The target is the gamma-butyrobetaine hydroxylase-like N-terminal domain-containing protein from Hyphomicrobiales.

Target sequence (possibly a single domain; its residues carry no prefix): MTPLQLKLKPERRTLAITWEGGDISLLPASELRRRSRAAQAVRASLDGRETDFDDVMVTGIEPIGSYAVRLVFSDGHDRGIYPWQYLREIADSLA

Starting antibody Fv (heavy chain H: and light chain L:, each numbered sequentially): VH: QVQLQQSGPRLVRPSQTLSLTCAISGDSVSSSSSVWSWIRQSPSRGLEWLGRTSYKSRWKDDYAVSVKSRITVNPDTSRNQFTLQLNSVTPEDTALYYCARGGDRSSSGEFYFDYWGQGTLVTVSS VL: QSALTQPASVSGSPGQSITISCTGTSSVAGYLPFLSWYQQHPDKAPKVLLYEVSKRPSGVSSRFSGSKSGNTASLTISGLQAEDQADYHCSSLADDYTLVFGGGTKLTVL

Here is the predicted structure of the unmutated complex.
């Protein structure tokens, strides 16, 4: 499952993904940030407390090979690596 | 041509701090395209990544959960080196310690180790 | 136990091909495209053989090749030579942004 295009909407709060086959997914930055696996692992080790990501924006999109992106967020989080399959899982869970 | 040269004591007593140095030639510790790691090897646990430091706009550190409360990796730009500091050591910290470079952070290079130091066997014993 | 599982040992004869497997648990399975392989001779530091599953750095013989299927990556060494007798390690990014190593495989060339 490979995206044809990743596009950040102008306010940097929504990532639009065009998939092979023409499907389009719209992923809020807050959900991408909340579902960063590195962030989830830190929360598990710190007692599982949730933080509020409602105002977070995506400030960077960095391709990693042909199979993932790193997303950089306005709160300084840059440890989120999103394989294409994981982006699809997130998109499906929001539908 | 990148080379990593390790130094530091080979015997450390329990409860003390293990300190090792990795001197870099052929690259800069502050290079925004490189990541600087410490890895150890023991018969019981094999190869074990401990942590790393890297520079991109600011210094950033990542540490393995198993040592996160005791480890610090420090860059030293004036000497072009980075150090491992592991506090409160026990005999289970006895291992062969390596420093290593990961490559370009804008690709997958930061997730593999292309250059390694020669290794320093550290024994933690009273 | 490691999130990456390798056989403890494999063996082969000169000229043969052998395959070493590296299987990831759920914490690494989605990140296997970041898997690398290292060769380690006795008393030497590891040396990278492959990164991103199948890419060879400059200077690494084409006798070393890599693949993945499902949750398993494989290192294949063709035309075995005596000098291939060594330990082999796999490594990958895990989902908590840490790096992990497999337990290692000792290759014996008979």
């Amino acid at each position: 499952m490979t995206p044809l295009q990743l596009k950040l909407k102008p306010e940097r709060r929504t990532l639009a993904i065009t998939w092979e086959g023409g499907d389009i997914s719209l992923l809020p930055a807050s959900e991408l940030r909340r579902r960063s696996r590195a962030a989830q692992a830190v929360r598990a080790s710190l007692d599982g407390r949730e933080t509020d990501f409602d105002d977070v924006m995506v400030t960077g999109i960095e391709p990693i090979g042909s199979y993932a992106v790193r997303l950089v967020f306005s709160d300084g989080h840059d440890r989120g690596i999103y394989p294409w399959q994981y982006l699809r899982e997130i998109a499906d869970s929001l539908a | 041509q990148v080379q990593l040269q390790q130094s530091g004591p080979r015997l450390v007593r329990p409860s003390q701090t293990l300190s090792l140095t990795c001197a870099i030639s052929g690259d800069s510790v502050s290079s925004s395209s490189s990541v600087w790691s410490w890895i150890r090897q023991s018969p019981s646990r094999g190869l074990e990544w401990l942590g790393r430091t890297s520079y991109k706009s600011r210094w950033k550190d990542d540490y393995a959960v198993s040592v996160k409360s005791r480890i610090t990796v420090n860059p030293d730009t004036s000497r072009n080196q980075f150090t491992l500091q592991l506090n409160s050591v026990t005999p289970e910290d006895t291992a062969l310690y390596y420093c290593a470079r990961g490559g370009d952070r804008s690709s997958s290079g930061e997730f593999y180790f292309d250059y390694w130091g020669q290794g320093t066997l550290v024994t933690v014993s009273s | 136990q490691s999130a990456l599982t390798q056989p403890a040992s494999v063996s082969g004869s000169p000229g043969q091909s052998i395959t070493i497997s590296c299987t990831g648990t759920s914490s690494v399975a989605g990140y296997l495209p970041f898997l690398s392989w290292y060769q380690q001779h006795p008393d030497k530091a590891p040396k990278v053989l492959l990164y991103e599953v199948s890419k060879r750095p400059s200077g690494v013989s084409s006798r070393f090749s890599g693949s993945k299927s499902g949750n398993t990556a494989s290192l294949t060494i063709s035309g075995l030579q005596a000098e291939d007798q060594a330990d082999y390690h796999c490594s990958s990014l895990a989902d908590d942004y840490t790096l992990v190593f497999g337990g290692g495989t000792k290759l014996t060339v008979l």

All structures here are predicted, and every outcome is computed from their interfaces rather than measured.

## Mutant 1: H:K56R and L:D96I

Combining H:K56R in CDR-H2 with L:D96I in CDR-L3 ranks worse than the starting design, our first baseline. H:Lys56 originally forms a salt bridge with Glu62, while L:Asp96 only grazes Ala38 and Ala41. Arginine keeps the positive charge and isoleucine removes a negative one, but the model cannot place this mutant reliably, so the cause is unclear.

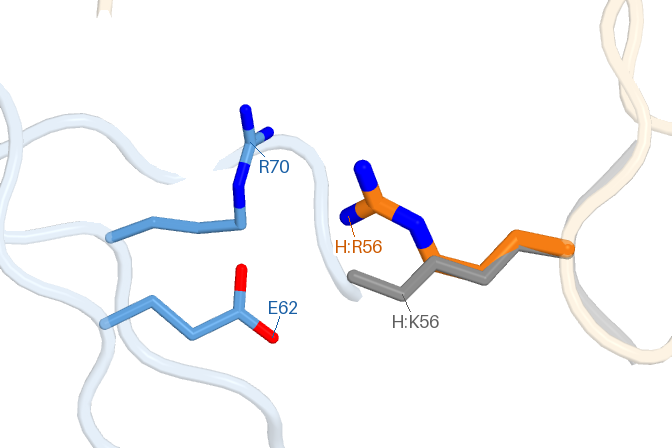
H:K56R is overlaid on the baseline pose near Glu62 and Arg70, with the old side chain gray, the new one orange and target residues blue. Each close-up shows one of several predicted models, with close polar atoms joined by dashes; the description keeps to bonds found in a majority of the models.

## Mutant 2: H:S108I and H:E110Q

With H:S108I and H:E110Q in CDR-H3, predicted affinity is essentially unchanged, and the baseline stays. H:Ser108 hardly reaches Ile64, whereas isoleucine rests against both Ile64 and Gly65. Meanwhile, neutral H:Gln110 gives up glutamate's salt bridge to Arg70, and L:Tyr31 loses its packing against Arg37. The added nonpolar contact may offset these losses.

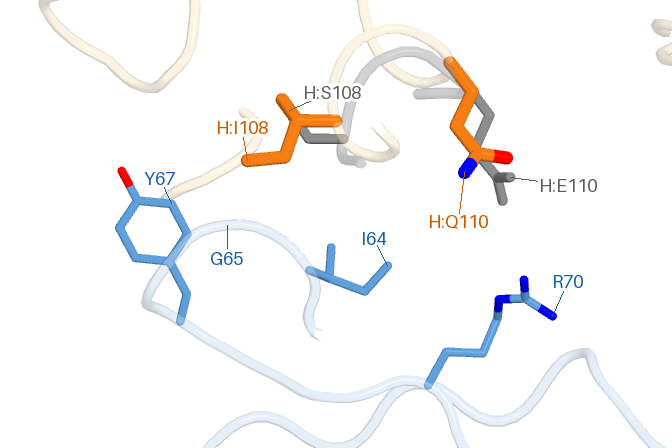
H:S108I and H:E110Q are shown with the target's Ile64, Gly65, Tyr67 and Arg70.

## Mutant 3: H:D61Q and H:S108W

H:D61Q in CDR-H2 and H:S108W in CDR-H3 together weaken the modelled interaction. In the baseline, H:Asp61 has a backbone hydrogen bond to Arg79, and H:Ser108 lies at the edge of Ile64. Tryptophan may be too bulky there, but without a dependable pose neither mutation can be singled out.

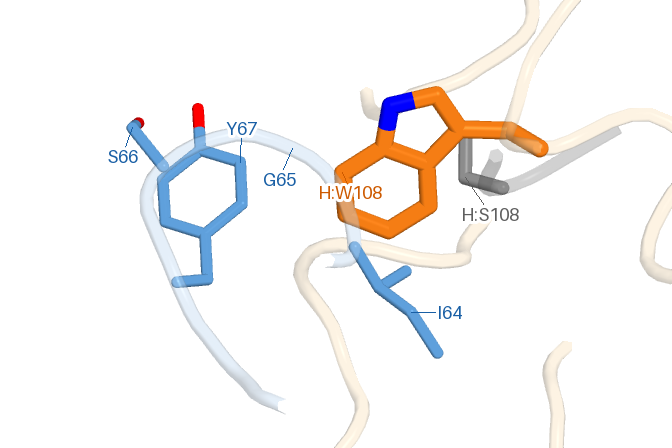
H:S108W appears beside the target stretch from Ile64 to Tyr67.

## Mutant 4: L:Y31T

L:Y31T, a single change in CDR-L1, lowers predicted affinity. L:Tyr31 lies against Arg37, Ile81 and Pro83 and hydrogen-bonds to the backbone of Ile81. The mutant's placement is uncertain, but threonine is probably too short to cover that surface or put its hydroxyl in the same spot.

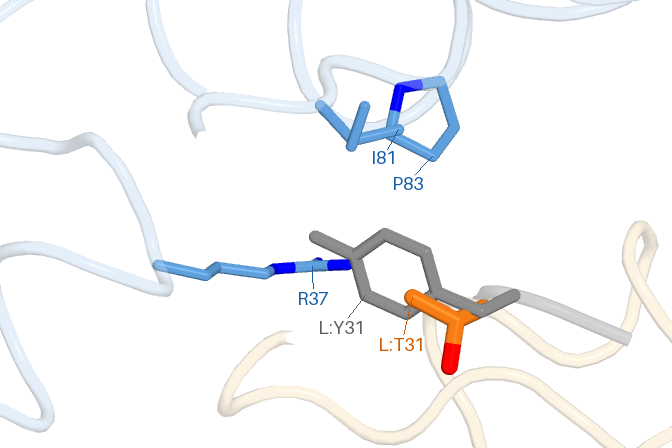
L:Y31T is drawn with the target's Arg37, Ile81 and Pro83.

## Mutant 5: H:S108L and L:E52R

Pairing H:S108L with L:E52R in CDR-L2 is computed to be unfavorable. Leucine enlarges the serine that skims Ile64, while arginine reverses the charge of a glutamate resting against Tyr67. No trustworthy complex emerges. Since the similarly sized isoleucine fits at H:108 in mutant 2, the charge reversal is a reasonable suspect, though it is not tested alone.

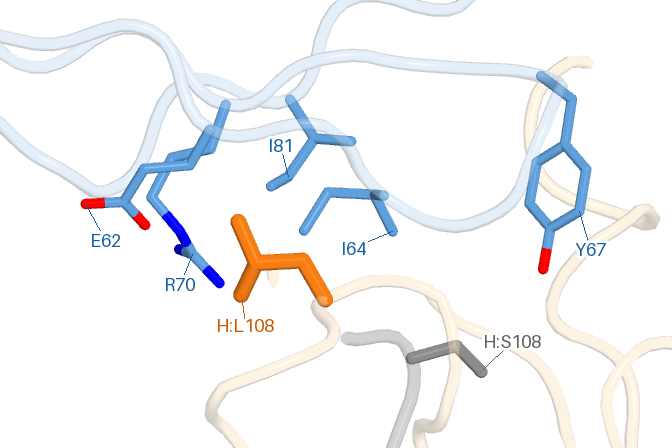
H:S108L is overlaid on the baseline pose among target residues including Ile64, Tyr67 and Arg70.

## Mutant 6: H:R105G and L:G30E

With H:R105G in CDR-H3 and L:G30E in CDR-L1, the modelled interaction gets far stronger, and both mutations enter the baseline. L:Gly30 only brushes Pro83. Glutamate reaches out to form a salt bridge with Arg37 and lies along Gln85, hydrogen-bonding to it. These gains plausibly outweigh sitting near the negatively charged Glu89.

Neither arginine nor glycine at H:105 has a lasting target contact, but glycine may let the loop settle differently: nearby H:Ser107 gains hydrogen bonds to the backbones of Pro63 and Gly65. Elsewhere, the salt bridge from H:Lys56 to Glu62 disappears, and H:Arg58 comes close to the like-charged Arg79. The credit belongs to the pair.

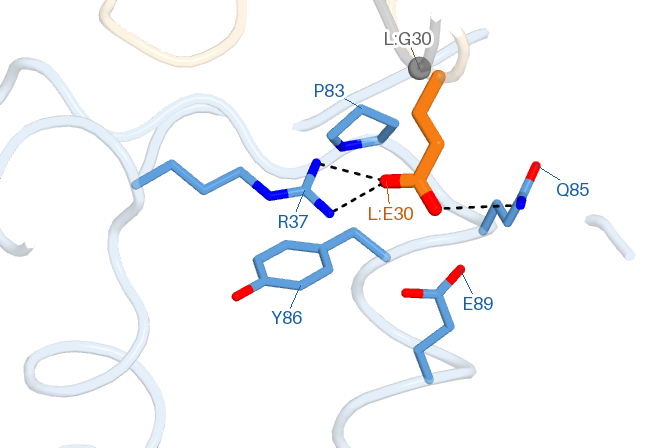
L:G30E is shown among the target's Arg37, Pro83, Gln85, Tyr86 and Glu89.

## Mutant 7: L:L32G and L:F34L

The CDR-L1 pair L:L32G and L:F34L ranks worse than the new baseline. L:Phe34 touches Ile64, Tyr67 and Ala68, and leucine keeps the first two but loses Ala68. Position L:32 has no stable target contact either way, though glycine could loosen the loop. Some contacts appear elsewhere, but the hydrogen bonds from L:Glu30 to Gln85 and from H:Ser107 to Pro63 are lost.

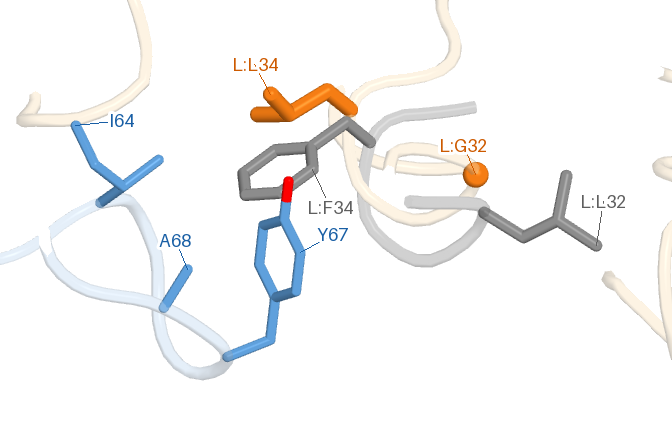
L:F34L and L:L32G appear with the target's Ile64, Tyr67 and Ala68.

## Mutant 8: L:Y31W

L:Y31W makes the antibody less likely to bind, by the model. Tryptophan still covers Arg37, Ile81 and Pro83, but lacks the hydrogen bonds that tyrosine now makes to Arg37 and the Ile81 backbone. Neighboring L:Glu30 also lets go of Gln85, and gains elsewhere do not compensate. Together with the threonine result, this suggests that the site favors both an aromatic ring and a well-placed hydroxyl.

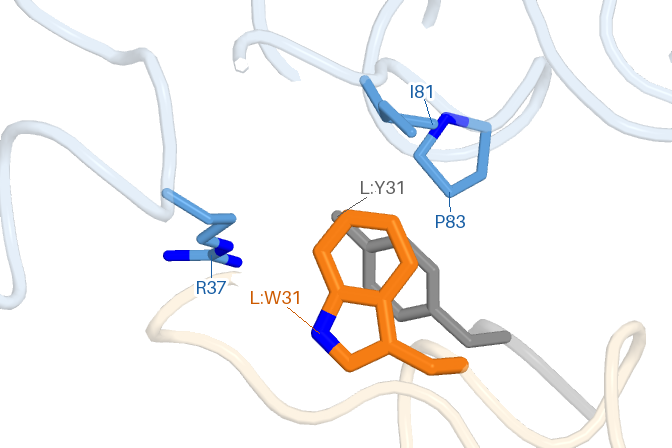
L:Y31W is drawn against the target's Arg37, Ile81 and Pro83.

## Mutant 9: L:L93W and L:D95I

When CDR-L3 takes L:L93W and L:D95I, predicted affinity falls sharply. In the baseline, L:Leu93 meets Ile81 and L:Asp95 sits against Arg37. Tryptophan could crowd the first site, and isoleucine removes a negative charge beside an arginine. Both explanations are tentative because the model finds no convincing binding mode.

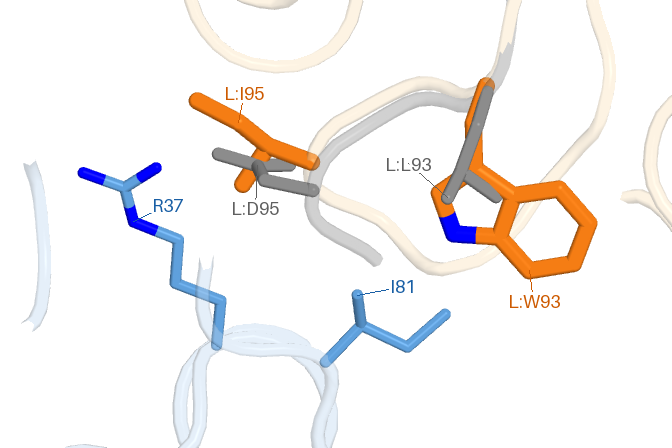
L:D95I and L:L93W are shown with the target's Arg37 and Ile81.

## Mutant 10: L:Y31L and L:F34Y

The mutant carrying L:Y31L and L:F34Y ranks far worse, and its position on the target is unresolved. A leucine side chain cannot supply the hydrogen bonds of L:Tyr31, which fits the earlier losses at that position. Tyrosine at L:34 also adds a hydroxyl near the largely nonpolar Ile64, Tyr67 and Ala68, so either mutation may contribute.

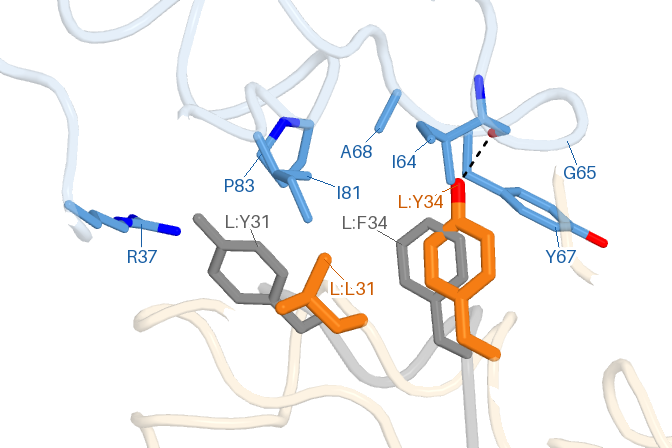
L:F34Y and L:Y31L appear with target residues including Arg37, Ile64, Tyr67 and Ile81.

## Mutant 11: L:F34M

L:F34M alone raises predicted affinity and joins the baseline. Methionine keeps phenylalanine's contact with Tyr67 but gives up Ile64 and Ala68, while L:Asp95 regains a backbone-to-backbone hydrogen bond with Ala38. A flexible, unbranched side chain may let the light chain seat more comfortably. That same hydrogen bond also returns in mutants 7 and 8, however, so the contacts do not fully explain the gain.

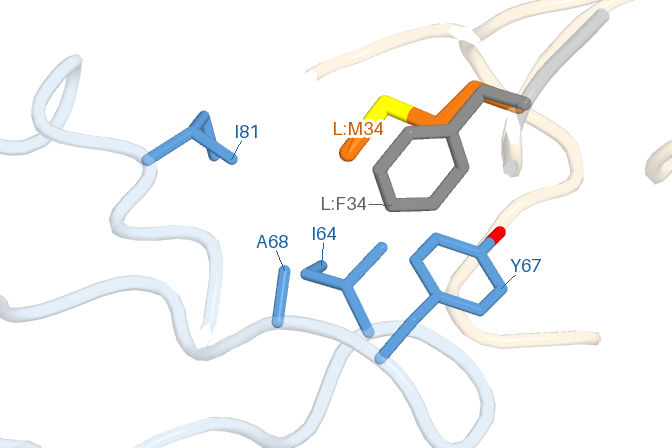
L:F34M is shown beside the target's Ile64, Tyr67, Ala68 and Ile81.

## Mutant 12: H:R58G and L:D96G

Introducing H:R58G in CDR-H2 and L:D96G in CDR-L3 makes the modelled interaction weaker. Locally, both look helpful: H:Gly58 removes a positive charge near Arg79, and L:Gly96 trades faint contacts with Ala38 and Ala41 for a backbone hydrogen bond to Arg37. Yet hydrogen bonds vanish between L:Glu30 and Gln85, L:Tyr31 and Ile81, and L:Glu52 and Tyr67. Those indirect losses probably matter more.

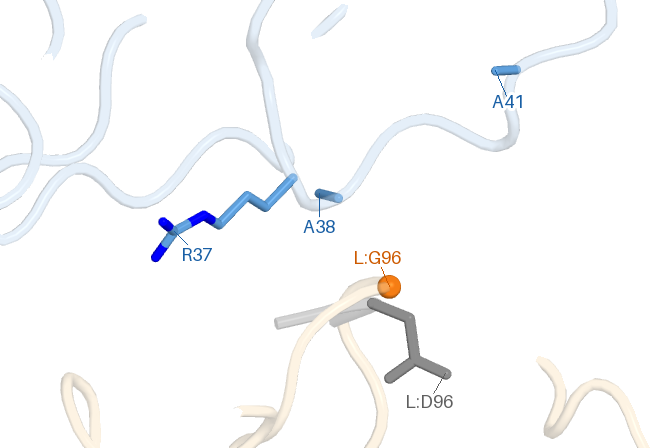
L:D96G is drawn near the target's Arg37, Ala38 and Ala41.

## Mutant 13: L:M34F and L:D96W

The reversion L:M34F together with L:D96W is computed to be highly unfavorable. Phenylalanine spreads over Ile64, Tyr67, Ala68 and Ile81. Tryptophan reaches Ala39, Gln40 and Val42, and its backbone hydrogen-bonds to that of Arg37.

Despite this broader contact and a restored salt bridge to Glu62, the surroundings of Arg79 look less suitable: H:Arg52 and H:Lys60 approach it in place of H:Arg58, and H:Asp61 loses its hydrogen bond to it. Undoing L:F34M likely explains part of the drop, and this rearrangement may add to it.

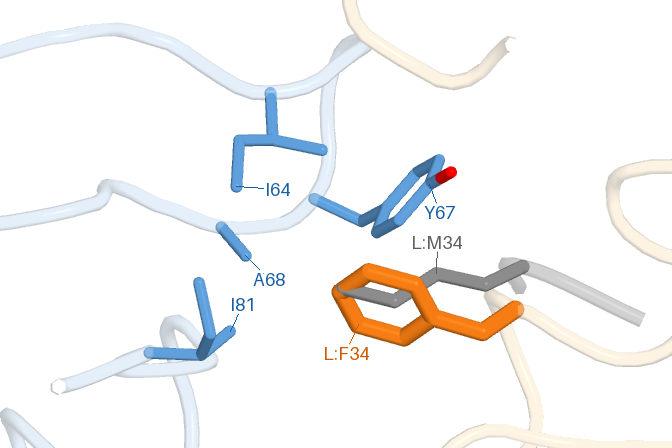
L:M34F appears with the target's Ile64, Tyr67, Ala68 and Ile81.

## Mutant 14: L:E52V

With L:E52V, the model finds binding far less likely. L:Glu52 both leans on Tyr67 and hydrogen-bonds to it, whereas valine is shorter and has no polar side-chain group. The mutant has no reliable pose to inspect. Still, this result and the arginine in mutant 5 are consistent with a need for a hydrogen-bond acceptor here.

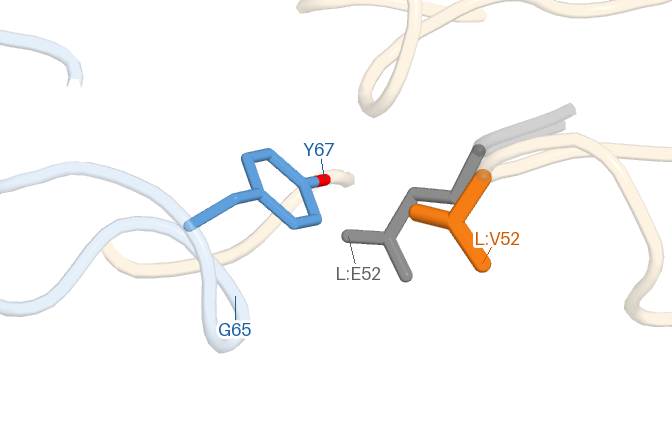
L:E52V is shown next to the target's Gly65 and Tyr67.

## Mutant 15: H:D114A and L:P33D

H:D114A in CDR-H3 plus L:P33D in CDR-L1 ranks better, and both are kept. Position H:114 makes no persistent target contact before or after, and L:Asp33 sits against Tyr67 as proline does. H:Arg58 is no longer close to Arg79, which may ease repulsion, while L:Glu30 loses contact with Pro83. These shifts do not clearly explain the gain or show which mutation supplies it.

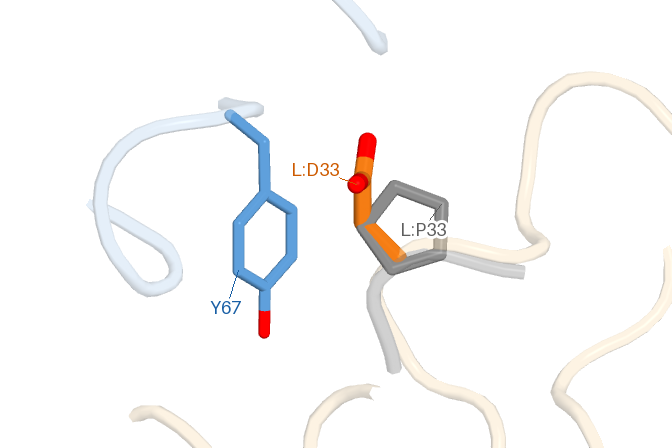
L:P33D is drawn beside the target's Tyr67.

## The resulting design

Mutant 15 is the best design overall, carrying H:R105G, H:D114A, L:G30E, L:P33D and L:F34M. It ranks far better than the start, and the model is moderately confident in its interface.

Final sequence: VH: QVQLQQSGPRLVRPSQTLSLTCAISGDSVSSSSSVWSWIRQSPSRGLEWLGRTSYKSRWKDDYAVSVKSRITVNPDTSRNQFTLQLNSVTPEDTALYYCARGGDGSSSGEFYFAYWGQGTLVTVSS VL: QSALTQPASVSGSPGQSITISCTGTSSVAEYLDMLSWYQQHPDKAPKVLLYEVSKRPSGVSSRFSGSKSGNTASLTISGLQAEDQADYHCSSLADDYTLVFGGGTKLTVL

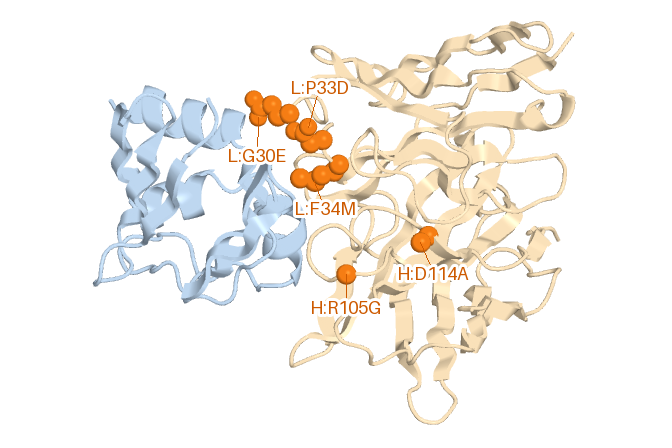
The whole final complex shows the target in pale blue and the antibody in pale orange, with side chains that differ from the start as orange spheres.

## What the predictions favor

The clearest preferences are in the light chain. The predictions favor tyrosine at L:31, combining ring contact and hydrogen bonding at the Arg37, Ile81 and Pro83 patch, and glutamate at L:52 as a polar partner for Tyr67. At L:34, near Ile64 and Tyr67, flexible methionine outranks phenylalanine. Glutamate at L:30 appears to suit Arg37 and Gln85, although it is only tested alongside H:R105G.

Around these positions, the modelled interface uses complementary charges: H:Lys60 with Asp78, H:Asp62 with Arg79, and H:Glu110 with Arg70. H:Phe111 covers Ile64, L:Leu93 and L:Tyr97 cover Ile81, and L:Asp95 lies along Arg37 and Ala38. None of these is mutated alone, so their individual importance is less certain.

The predictions argue against replacing L:Tyr31 or L:Glu52 and, more tentatively, against putting large hydrophobic residues at L:93, L:95 or L:96. A new contact is not enough by itself: several mutants gain one yet rank worse while losing hydrogen bonds elsewhere in the interface.